# Mutating an antibody Fv against a cupin domain

The target is a Cupin type-2 domain-containing protein from Halobacteria.

Target sequence: MGYRAVDVDSVEPEPDRPCECRKLSDPGELDAAAINRFRAAPGEQLPLAYHYHETQQEAFYVLDGTLAVETPDRTYEVPADDLFVVDPESPQRAYNPEDADAPVTVLAIGTPPAAGDAVAYDPDDE

Starting Fv, numbered sequentially along each chain: VH: EVQLVESGGGLVQPGRSLRLSCTASGFTFRRFWMSWVRQAPGKGLEWVAEIQKKSENYHTEYAESVKGRFTISRDDSKSIVYLQMNSLRTEDTALYYCTRYKLSVDPGLTSIAQFLDVWGKGTTVTVSS VL: DIQMTQSPSSVSASVGDRVTITCRASQSVGSFLNWYQQKPGKAPKLLIYAASSLYSGVPSRFSGSGSGTDFTLTISSLQPEDFASYFCQQSYSTPLTFGGGTKVEME

In silico complex, binder last:
Amino acid sequence: MGYRAVDVDSVEPEPDRPCECRKLSDPGELDAAAINRFRAAPGEQLPLAYHYHETQQEAFYVLDGTLAVETPDRTYEVPADDLFVVDPESPQRAYNPEDADAPVTVLAIGTPPAAGDAVAYDPDDE
Amino acid sequence: EVQLVESGGGLVQPGRSLRLSCTASGFTFRRFWMSWVRQAPGKGLEWVAEIQKKSENYHTEYAESVKGRFTISRDDSKSIVYLQMNSLRTEDTALYYCTRYKLSVDPGLTSIAQFLDVWGKGTTVTVSS
Amino acid sequence: DIQMTQSPSSVSASVGDRVTITCRASQSVGSFLNWYQQKPGKAPKLLIYAASSLYSGVPSRFSGSGSGTDFTLTISSLQPEDFASYFCQQSYSTPLTFGGGTKVEME
Repeated sequence: MGYRAVDVDSVEPEPDRPCECRKLSDPGELDAAAINRFRAAPGEQLPLAYHYHETQQEAFYVLDGTLAVETPDRTYEVPADDLFVVDPESPQRAYNPEDADAPVTVLAIGTPPAAGDAVAYDPDDE
Repeated sequence: EVQLVESGGGLVQPGRSLRLSCTASGFTFRRFWMSWVRQAPGKGLEWVAEIQKKSENYHTEYAESVKGRFTISRDDSKSIVYLQMNSLRTEDTALYYCTRYKLSVDPGLTSIAQFLDVWGKGTTVTVSS
Repeated sequence: DIQMTQSPSSVSASVGDRVTITCRASQSVGSFLNWYQQKPGKAPKLLIYAASSLYSGVPSRFSGSGSGTDFTLTISSLQPEDFASYFCQQSYSTPLTFGGGTKVEME
């Protein structure tokens, strides 16, 4: 039994990421889900690479700006205050277009939290 | 369920050839690198060969001890990896594992990680006079 | 080729003990270092990748640390199912190479 409040601004950004990423689950001792806050300048992407998760379901809640999500079928645009859901085995690359007017801020939620679950995706292997 | 099932092992004389097969199931085979790793009786693990995906033109790499004698190949339509072993030597005697080689891009990493995450039970090759 | 040297080659330990296994690379491999567990008669299983990242489904008593040339696998409180052999493996460059293994056995 217990409660934790996390001051997100006090969480150090992850080093060497394609955009600003703050991992929130560990500071909060949250075991059931991975929660990350991303802030991407125009031209930046959220993930290291175009990828899919083998088991994890992800959701992107857009806090500010508009998120682009490249998928094999199309590119989605997700405005602020909308949710985008990615099922397991679904390749995607979330990013902020180079011609965007402003940064995008996103709360990413993944369940279950899984290490080694994200697999690099190459369209040429289809 | 992700599975790798090796077959084709057996007893052969030095200088002969043997072809191993590995049948994959439970995952999208064409999206993964595949590898063979062997283990001589009572010994450690030795990486033997890898074969990459179509997007890398099925590039292959070999351990020096087998280069020129062994050939790794794959058939994406059948989800099978092969190891053609020519000019076999007694030191090739081992349990041969088929493995799935994965390129992971986990959000917490600063770079793409590579590892062998799925292993078969292996098939035994014995090279003896 | 990058040689991987593990020590010790074996360790006798009791349930509840803290066990530490080291692995040294003959040249820097960055963080491209994996740890595998192998029980007798079974295929190896991945425990740790990228030096310190715990693979999905692996108990939290396992941890990895290090970068460059010196790496450590730690079992914080040994359990009966942890008696096995452990191998490090560099994934920095081909040929991929394994350490010689460390057998963890019951005292």

All structures and binding effects described here come from computation, not measurement.

## Round 1: H:F32E, H:R100N and L:S56N

Problem: With H:F32E and H:R100N in the heavy chain and L:S56N in the light chain, would you expect a stronger or weaker binder?

Solution: Far weaker, by prediction, so the starting design remains the incumbent. In it, H:F32 rests against the target's V119 (target residues carry no prefix), H:R100 forms a salt bridge with E54, and L:S56 shares a backbone hydrogen bond with A115. The variant cannot be placed reliably. Making the binder more negative plausibly suits this acidic surface poorly, but no mutation can be singled out.

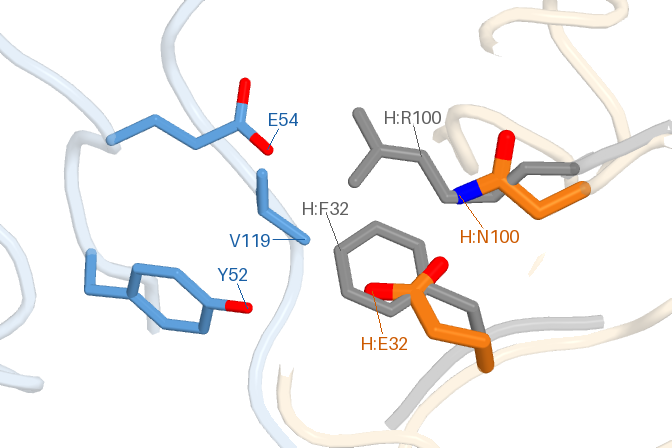
H:F32E and H:R100N overlaid on the earlier pose near Y52, E54 and V119, with old side chains gray, new ones orange and target residues blue. Throughout, dashed lines are the polar contacts of just the one model drawn; the description keeps to bonds found in a majority of the models.

## Round 2: H:K53R, H:S104N and H:I112P

Problem: Is the combination of H:K53R, H:S104N and H:I112P an upgrade?

Solution: Yes, a predicted upgrade, and all three mutations carry forward. In CDR-H2, H:R53 keeps lysine's salt bridge to D125 and adds a hydrogen bond to the A120 backbone, as arginine's broad guanidinium group allows. In CDR-H3, H:N104 keeps serine's bond to the A118 backbone and also reaches that of G116. H:P112 grazes L48, where isoleucine makes no lasting contact. Elsewhere, H:R31 gains a salt bridge with E89. The credit belongs to the set.

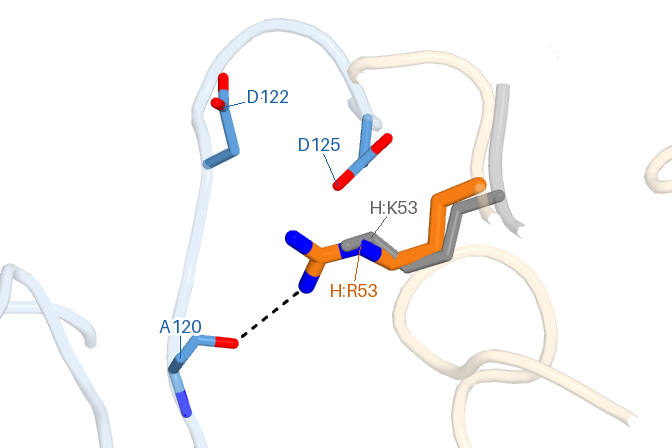
H:K53R with target residues A120, D122 and D125.

## Round 3: L:Y49R

Problem: Does L:Y49R disrupt association with the target?

Solution: Yes, predicted association is severely disrupted. The framework residue L:Y49 lies against A115 and G116 and hydrogen-bonds to the G116 backbone. Arginine yields no dependable pose. Glycine leaves its backbone exposed, and a flat ring probably covers it better than a flexible, charged chain.

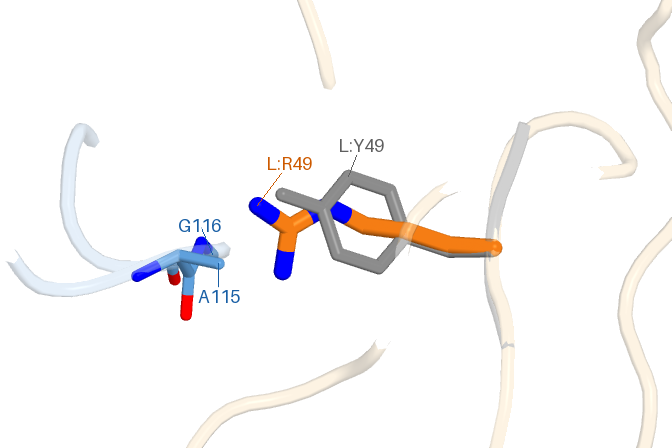
L:Y49R overlaid on the earlier pose beside A115 and G116.

## Round 4: H:R53K, H:T110F and L:S56F

Problem: Would H:R53K, H:T110F and L:S56F make a stronger or weaker binder?

Solution: Weaker, in the model. L:F56 lies along P113, A114 and A115, making more contact than serine, while H:F110 touches D16 just as threonine does. H:K53 retains the D125 salt bridge but loses the A120 bond, and neighboring H:K54 and H:S55 lose their backbone bonds to D125. Loosening CDR-H2 may outweigh the light chain's gain.

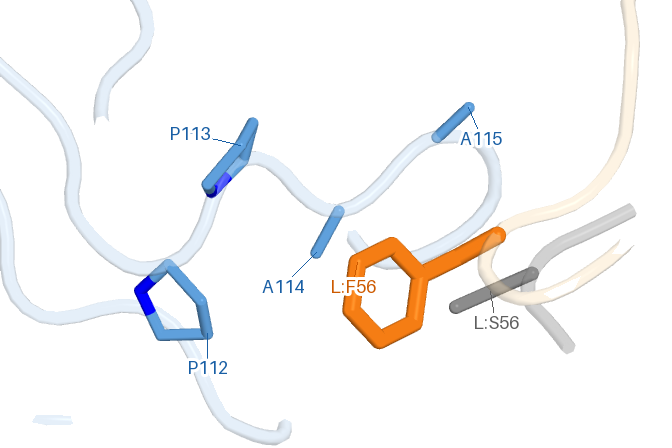
L:S56F alongside target residues P112 to A115.

## Round 5: H:S55K and L:Y49K

Problem: Is pairing H:S55K with L:Y49K an upgrade?

Solution: No, a steep predicted downgrade, with no trustworthy pose. In the incumbent, small H:S55 nestles against D122 and D124 and hydrogen-bonds to D125. Lysine complements their charge but may not fit. Losing the L:Y49 ring over A115 and G116 could also explain the result, as round 3 suggests.

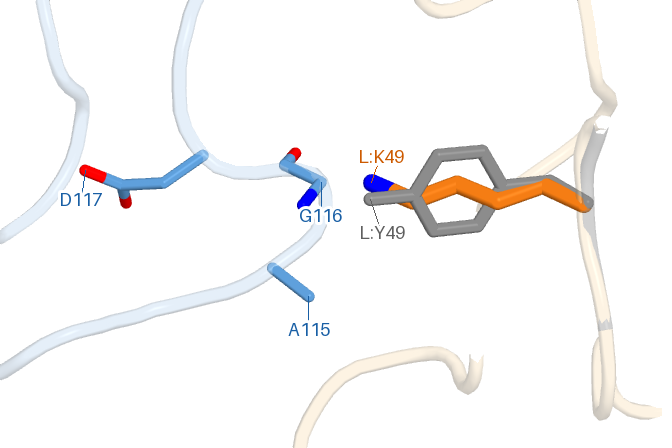
L:Y49K overlaid on the earlier pose near A115, G116 and D117.

## Round 6: H:R30N, H:K102R and H:D106E

Problem: Do H:R30N, H:K102R and H:D106E disrupt association?

Solution: No, computed association is about the same, and the incumbent stays. H:R102 keeps the E54 salt bridge and adds bonds to the target backbone at D117 and A118. H:E106 gives up aspartate's bonds to those same residues and brings its charge near D117. H:N30 lacks arginine's salt bridge to E126, and the bridges from H:R31 to E89 and H:R100 to E54 also disappear. Gains and losses seem to cancel.

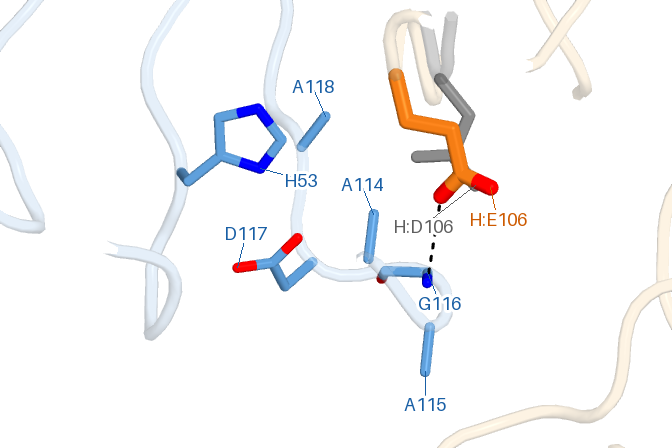
H:D106E with target residues H53 and A114 to A118.

## Round 7: H:L103M and H:V105L

Problem: If H:L103M and H:V105L are made, is the binder stronger or weaker?

Solution: Much weaker, as predicted. H:M103 touches A120 but loses leucine's backbone bond to it. H:L105 reaches A49 while giving up valine's packing against A118, and H:D106 loses some of its hold on G116 and D117. The new side chains may push CDR-H3 out of alignment with the target backbone, though their effects are not separated.

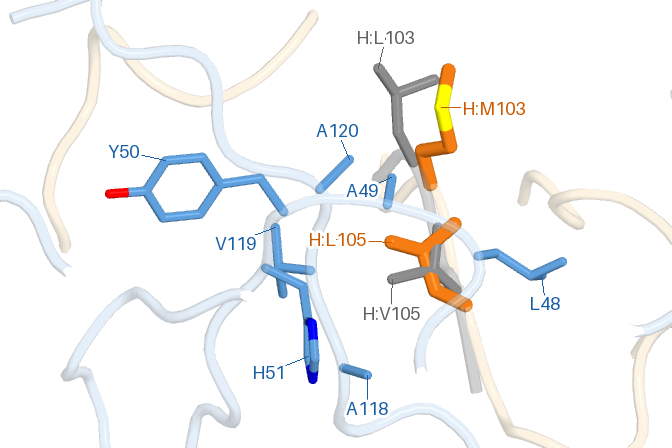
H:V105L and H:L103M among L48, A49, H51, A118 and A120.

## Round 8: H:D106S

Problem: Is H:D106S an upgrade?

Solution: No, it is a large downgrade in modelled binding. H:D106 sits against A115 and G116 and hydrogen-bonds to the backbone of G116, D117 and A118. Serine only brushes this region, and L:Y49 loses contact with A115. A carboxylate can gather several backbone NH groups at once, a job that a short hydroxyl side chain apparently cannot take over.

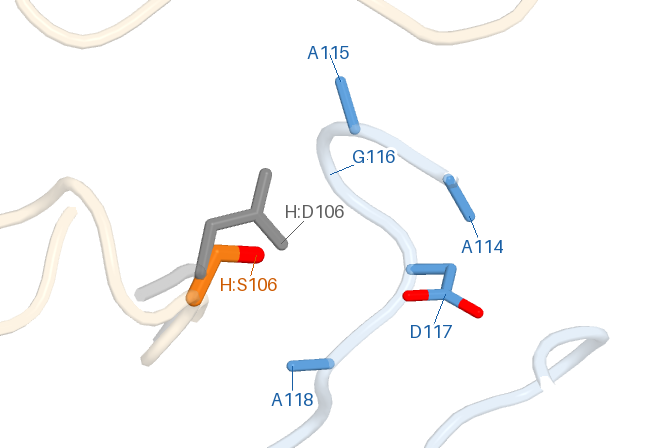
H:D106S beside the target stretch from A114 to A118.

## Round 9: H:R53K, H:L103F and H:N104S

Problem: Do H:R53K, H:L103F and H:N104S disrupt association?

Solution: Yes, association is predicted to suffer. H:F103 preserves the backbone bond with A120, but its ring adds no contact. H:K53 loses arginine's bond to A120, and H:S104 loses asparagine's to G116. H:R31 also lets go of Y52 and E89. As in round 4, a setback accompanies the return to lysine, which suggests that H:R53 matters without proving it.

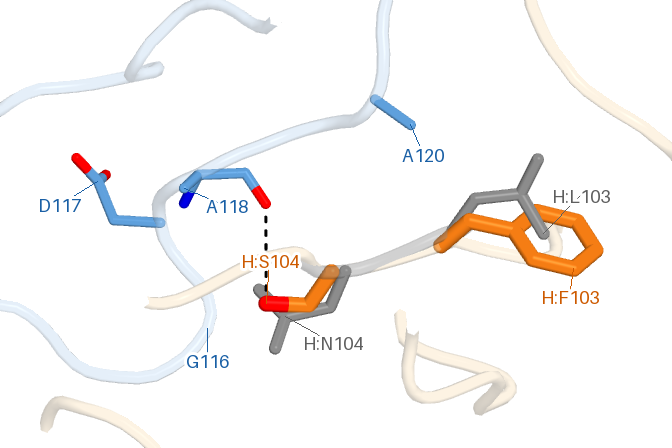
H:N104S and H:L103F with G116, D117, A118 and A120.

## Round 10: L:Y49W

Problem: Would you call the L:Y49W variant a stronger or weaker binder?

Solution: Far weaker, according to the prediction. Tryptophan still covers A115 and G116, but tyrosine's hydrogen bond to the G116 backbone is gone, and L:Y55 no longer rests on G116. An aromatic ring alone thus seems insufficient, and tyrosine's hydroxyl and size probably both count.

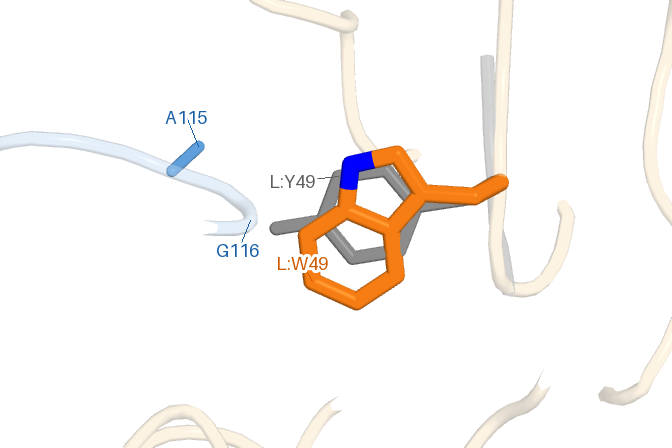
L:Y49W next to A115 and G116.

## Round 11: H:K54H and L:S56Y

Problem: Is H:K54H together with L:S56Y an upgrade?

Solution: No, more of a predicted sidegrade, and neither is kept. H:H54 retains the backbone bond to D125 and adds a bond to the D124 backbone. L:Y56 turns serine's glancing contact into packing on A114 and a backbone bond with A115. The contacts do not explain why these additions bring no benefit.

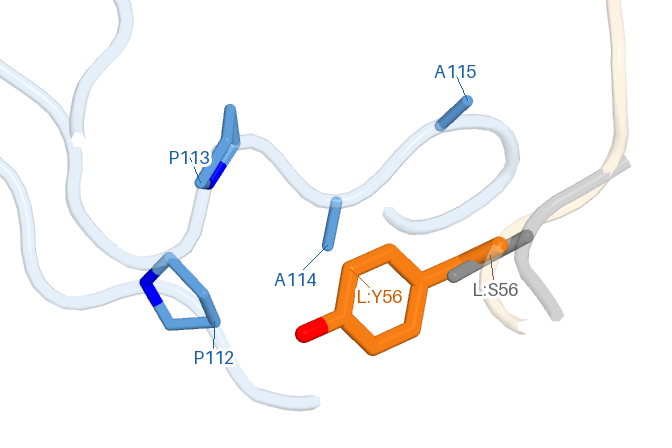
L:S56Y with P112, P113, A114 and A115.

## Round 12: H:L103K and H:N104S

Problem: Do H:L103K and H:N104S disrupt association?

Solution: No, modelled association is essentially unaffected, so the incumbent stands. H:K103 keeps the backbone bond with A120 and also leans against that residue. H:S104 holds on to A118 but drops asparagine's contacts with G116. Either those contacts are worth little or the lysine makes up for them.

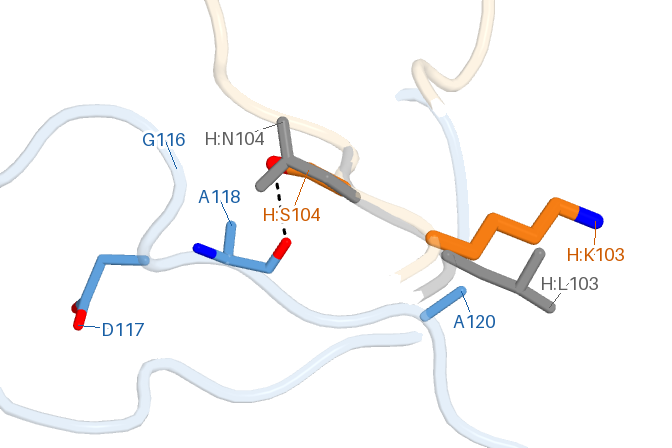
H:N104S and H:L103K near G116, D117, A118 and A120.

## Round 13: H:S55K, H:V105R and H:D106V

Problem: With H:S55K, H:V105R and H:D106V, is the binder stronger or weaker?

Solution: Far weaker by computation, and no bound arrangement emerges with confidence. In the incumbent, H:V105 tucks among L48, H51, A118 and A120, a largely nonpolar spot that is unlikely to welcome arginine. Valine cannot reproduce the side-chain hydrogen bonds of H:D106, and lysine may crowd the H:S55 site by D125. Any of these could be responsible.

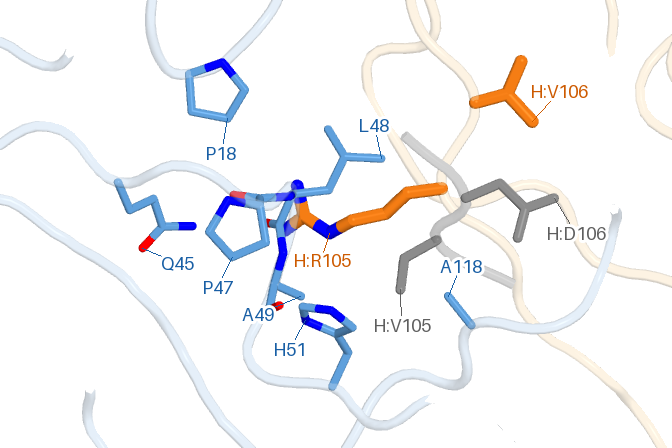
H:V105R and H:D106V overlaid on the earlier pose near L48, A49, H51 and A118.

## Round 14: H:S55T

Problem: Is H:S55T an upgrade?

Solution: No, a major predicted downgrade. Threonine keeps a side-chain hydrogen bond to D125 but loses serine's backbone bond to it and the packing against D122. The losses spread, as H:R53 releases A120 and H:R31 releases Y52 and E89. One extra methyl group appears enough to shift a closely fitted loop.

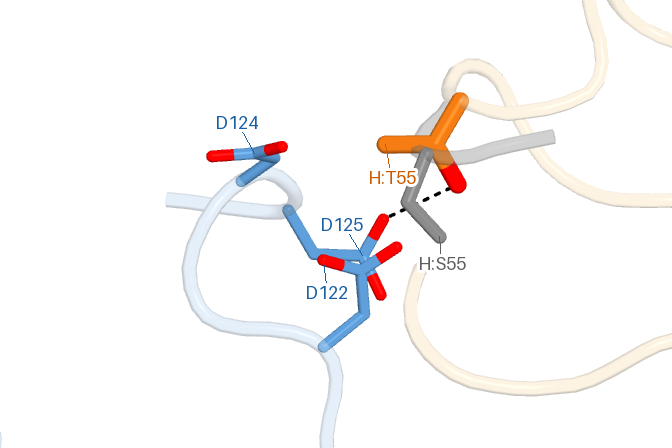
H:S55T with D122, D124 and D125.

## Round 15: H:V105Y

Problem: Does H:V105Y disrupt association?

Solution: Yes, predicted association is badly disrupted. Valine fits among L48, H51, A118 and A120 while its backbone pairs with A118. The tyrosine variant has no reliable pose to inspect. Since leucine and arginine here also appear in much poorer variants, limited space is the likely reason.

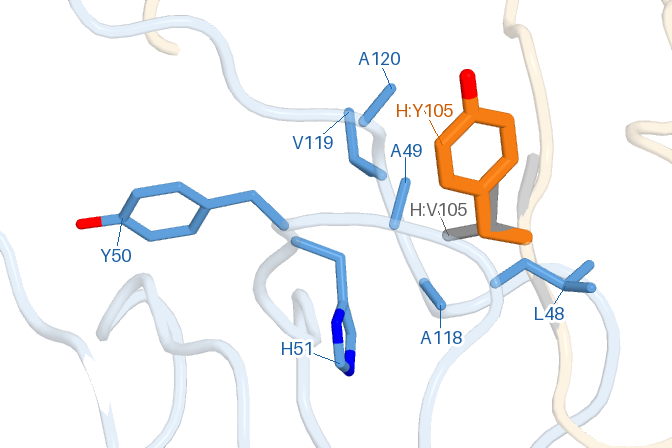
H:V105Y with target residues L48 to H51 and A118 to A120.

## Round 16: H:T110S

Problem: Would H:T110S give a stronger or weaker binder?

Solution: Stronger, in the prediction, and the variant becomes the incumbent. Threonine at this CDR-H3 position rests against D16, whereas serine hydrogen-bonds to the P15 backbone. Removing the methyl group may free the hydroxyl to turn toward that partner.

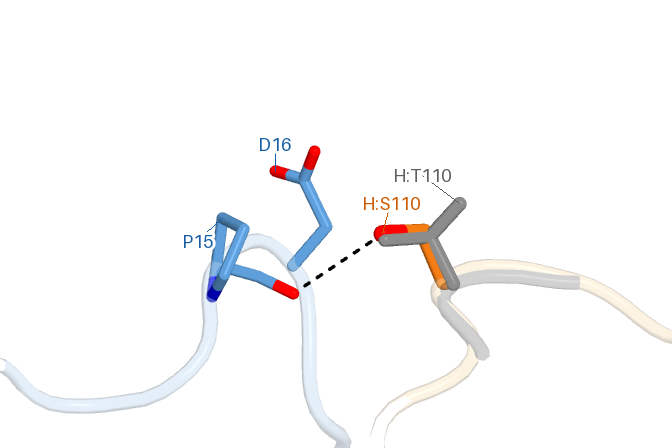
H:T110S beside P15 and D16.

## Round 17: H:Q52K and H:S111Q

Problem: Is combining H:Q52K with H:S111Q an upgrade?

Solution: Yes, a computed upgrade, and both are kept. Neither H:Q52 nor H:K52 makes persistent contact with the target, and H:Q111 only skims L48, as serine does. The contacts leave the gain unexplained. Extra positive charge facing an acidic target is one possibility, but neither mutation is tested alone.

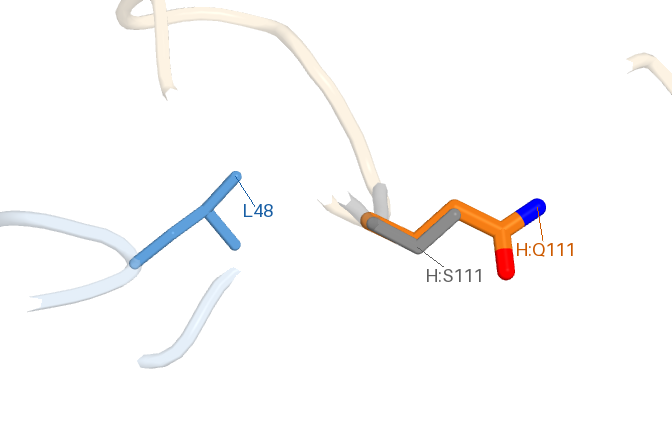
H:S111Q near target residue L48.

## The resulting design

The best design is the round 17 variant, which carries H:Q52K, H:K53R, H:S104N, H:T110S, H:S111Q and H:I112P. It is predicted to bind far better than the starting Fv, and its interface is modelled with confidence.

Final sequence: VH: EVQLVESGGGLVQPGRSLRLSCTASGFTFRRFWMSWVRQAPGKGLEWVAEIKRKSENYHTEYAESVKGRFTISRDDSKSIVYLQMNSLRTEDTALYYCTRYKLNVDPGLSQPAQFLDVWGKGTTVTVSS VL: DIQMTQSPSSVSASVGDRVTITCRASQSVGSFLNWYQQKPGKAPKLLIYAASSLYSGVPSRFSGSGSGTDFTLTISSLQPEDFASYFCQQSYSTPLTFGGGTKVEME

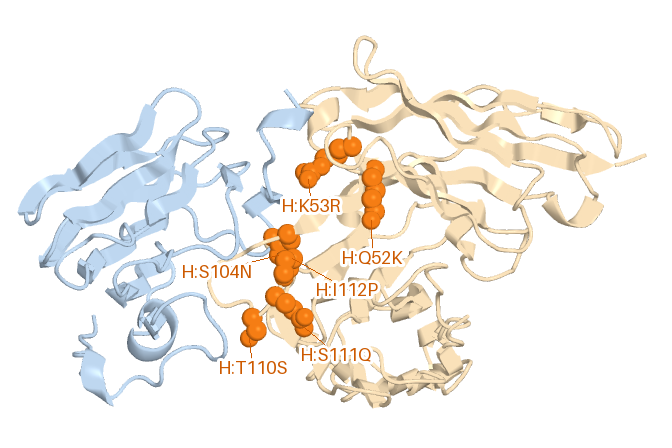
The whole final complex, with the target pale blue, the binder pale orange and side chains that differ from the start as orange spheres.

## What does this target want from a binder?

The predictions favor a close fit to the target backbone from A115 to A120. That calls for compact, nonpolar valine at H:105, aspartate's carboxylate at H:106, and tyrosine's ring and hydroxyl at L:49. Glutamate at H:106 is tolerated in a combination that includes H:K102R. At H:103, keeping the backbone bond to A120 seems more important than the side chain's identity.

Around this core, they favor basic residues facing the target's acids: H:R30 and H:R31 at E126, H:R100 and H:K102 at E54, and H:R53 at D125, where arginine also reaches A120. Small serine is preferred to threonine at both H:55 and H:110. H:K52, H:N104, H:Q111 and H:P112 belong to favorable combinations, though their individual worth is unknown.

The predictions argue against enlarging H:V105 or H:S55, shortening H:D106 to serine, and replacing L:Y49, even with tryptophan. Aromatic residues at L:56 add contacts without a net predicted gain in the combinations tried, so preserving the existing backbone hydrogen bonds looks more valuable than covering more surface.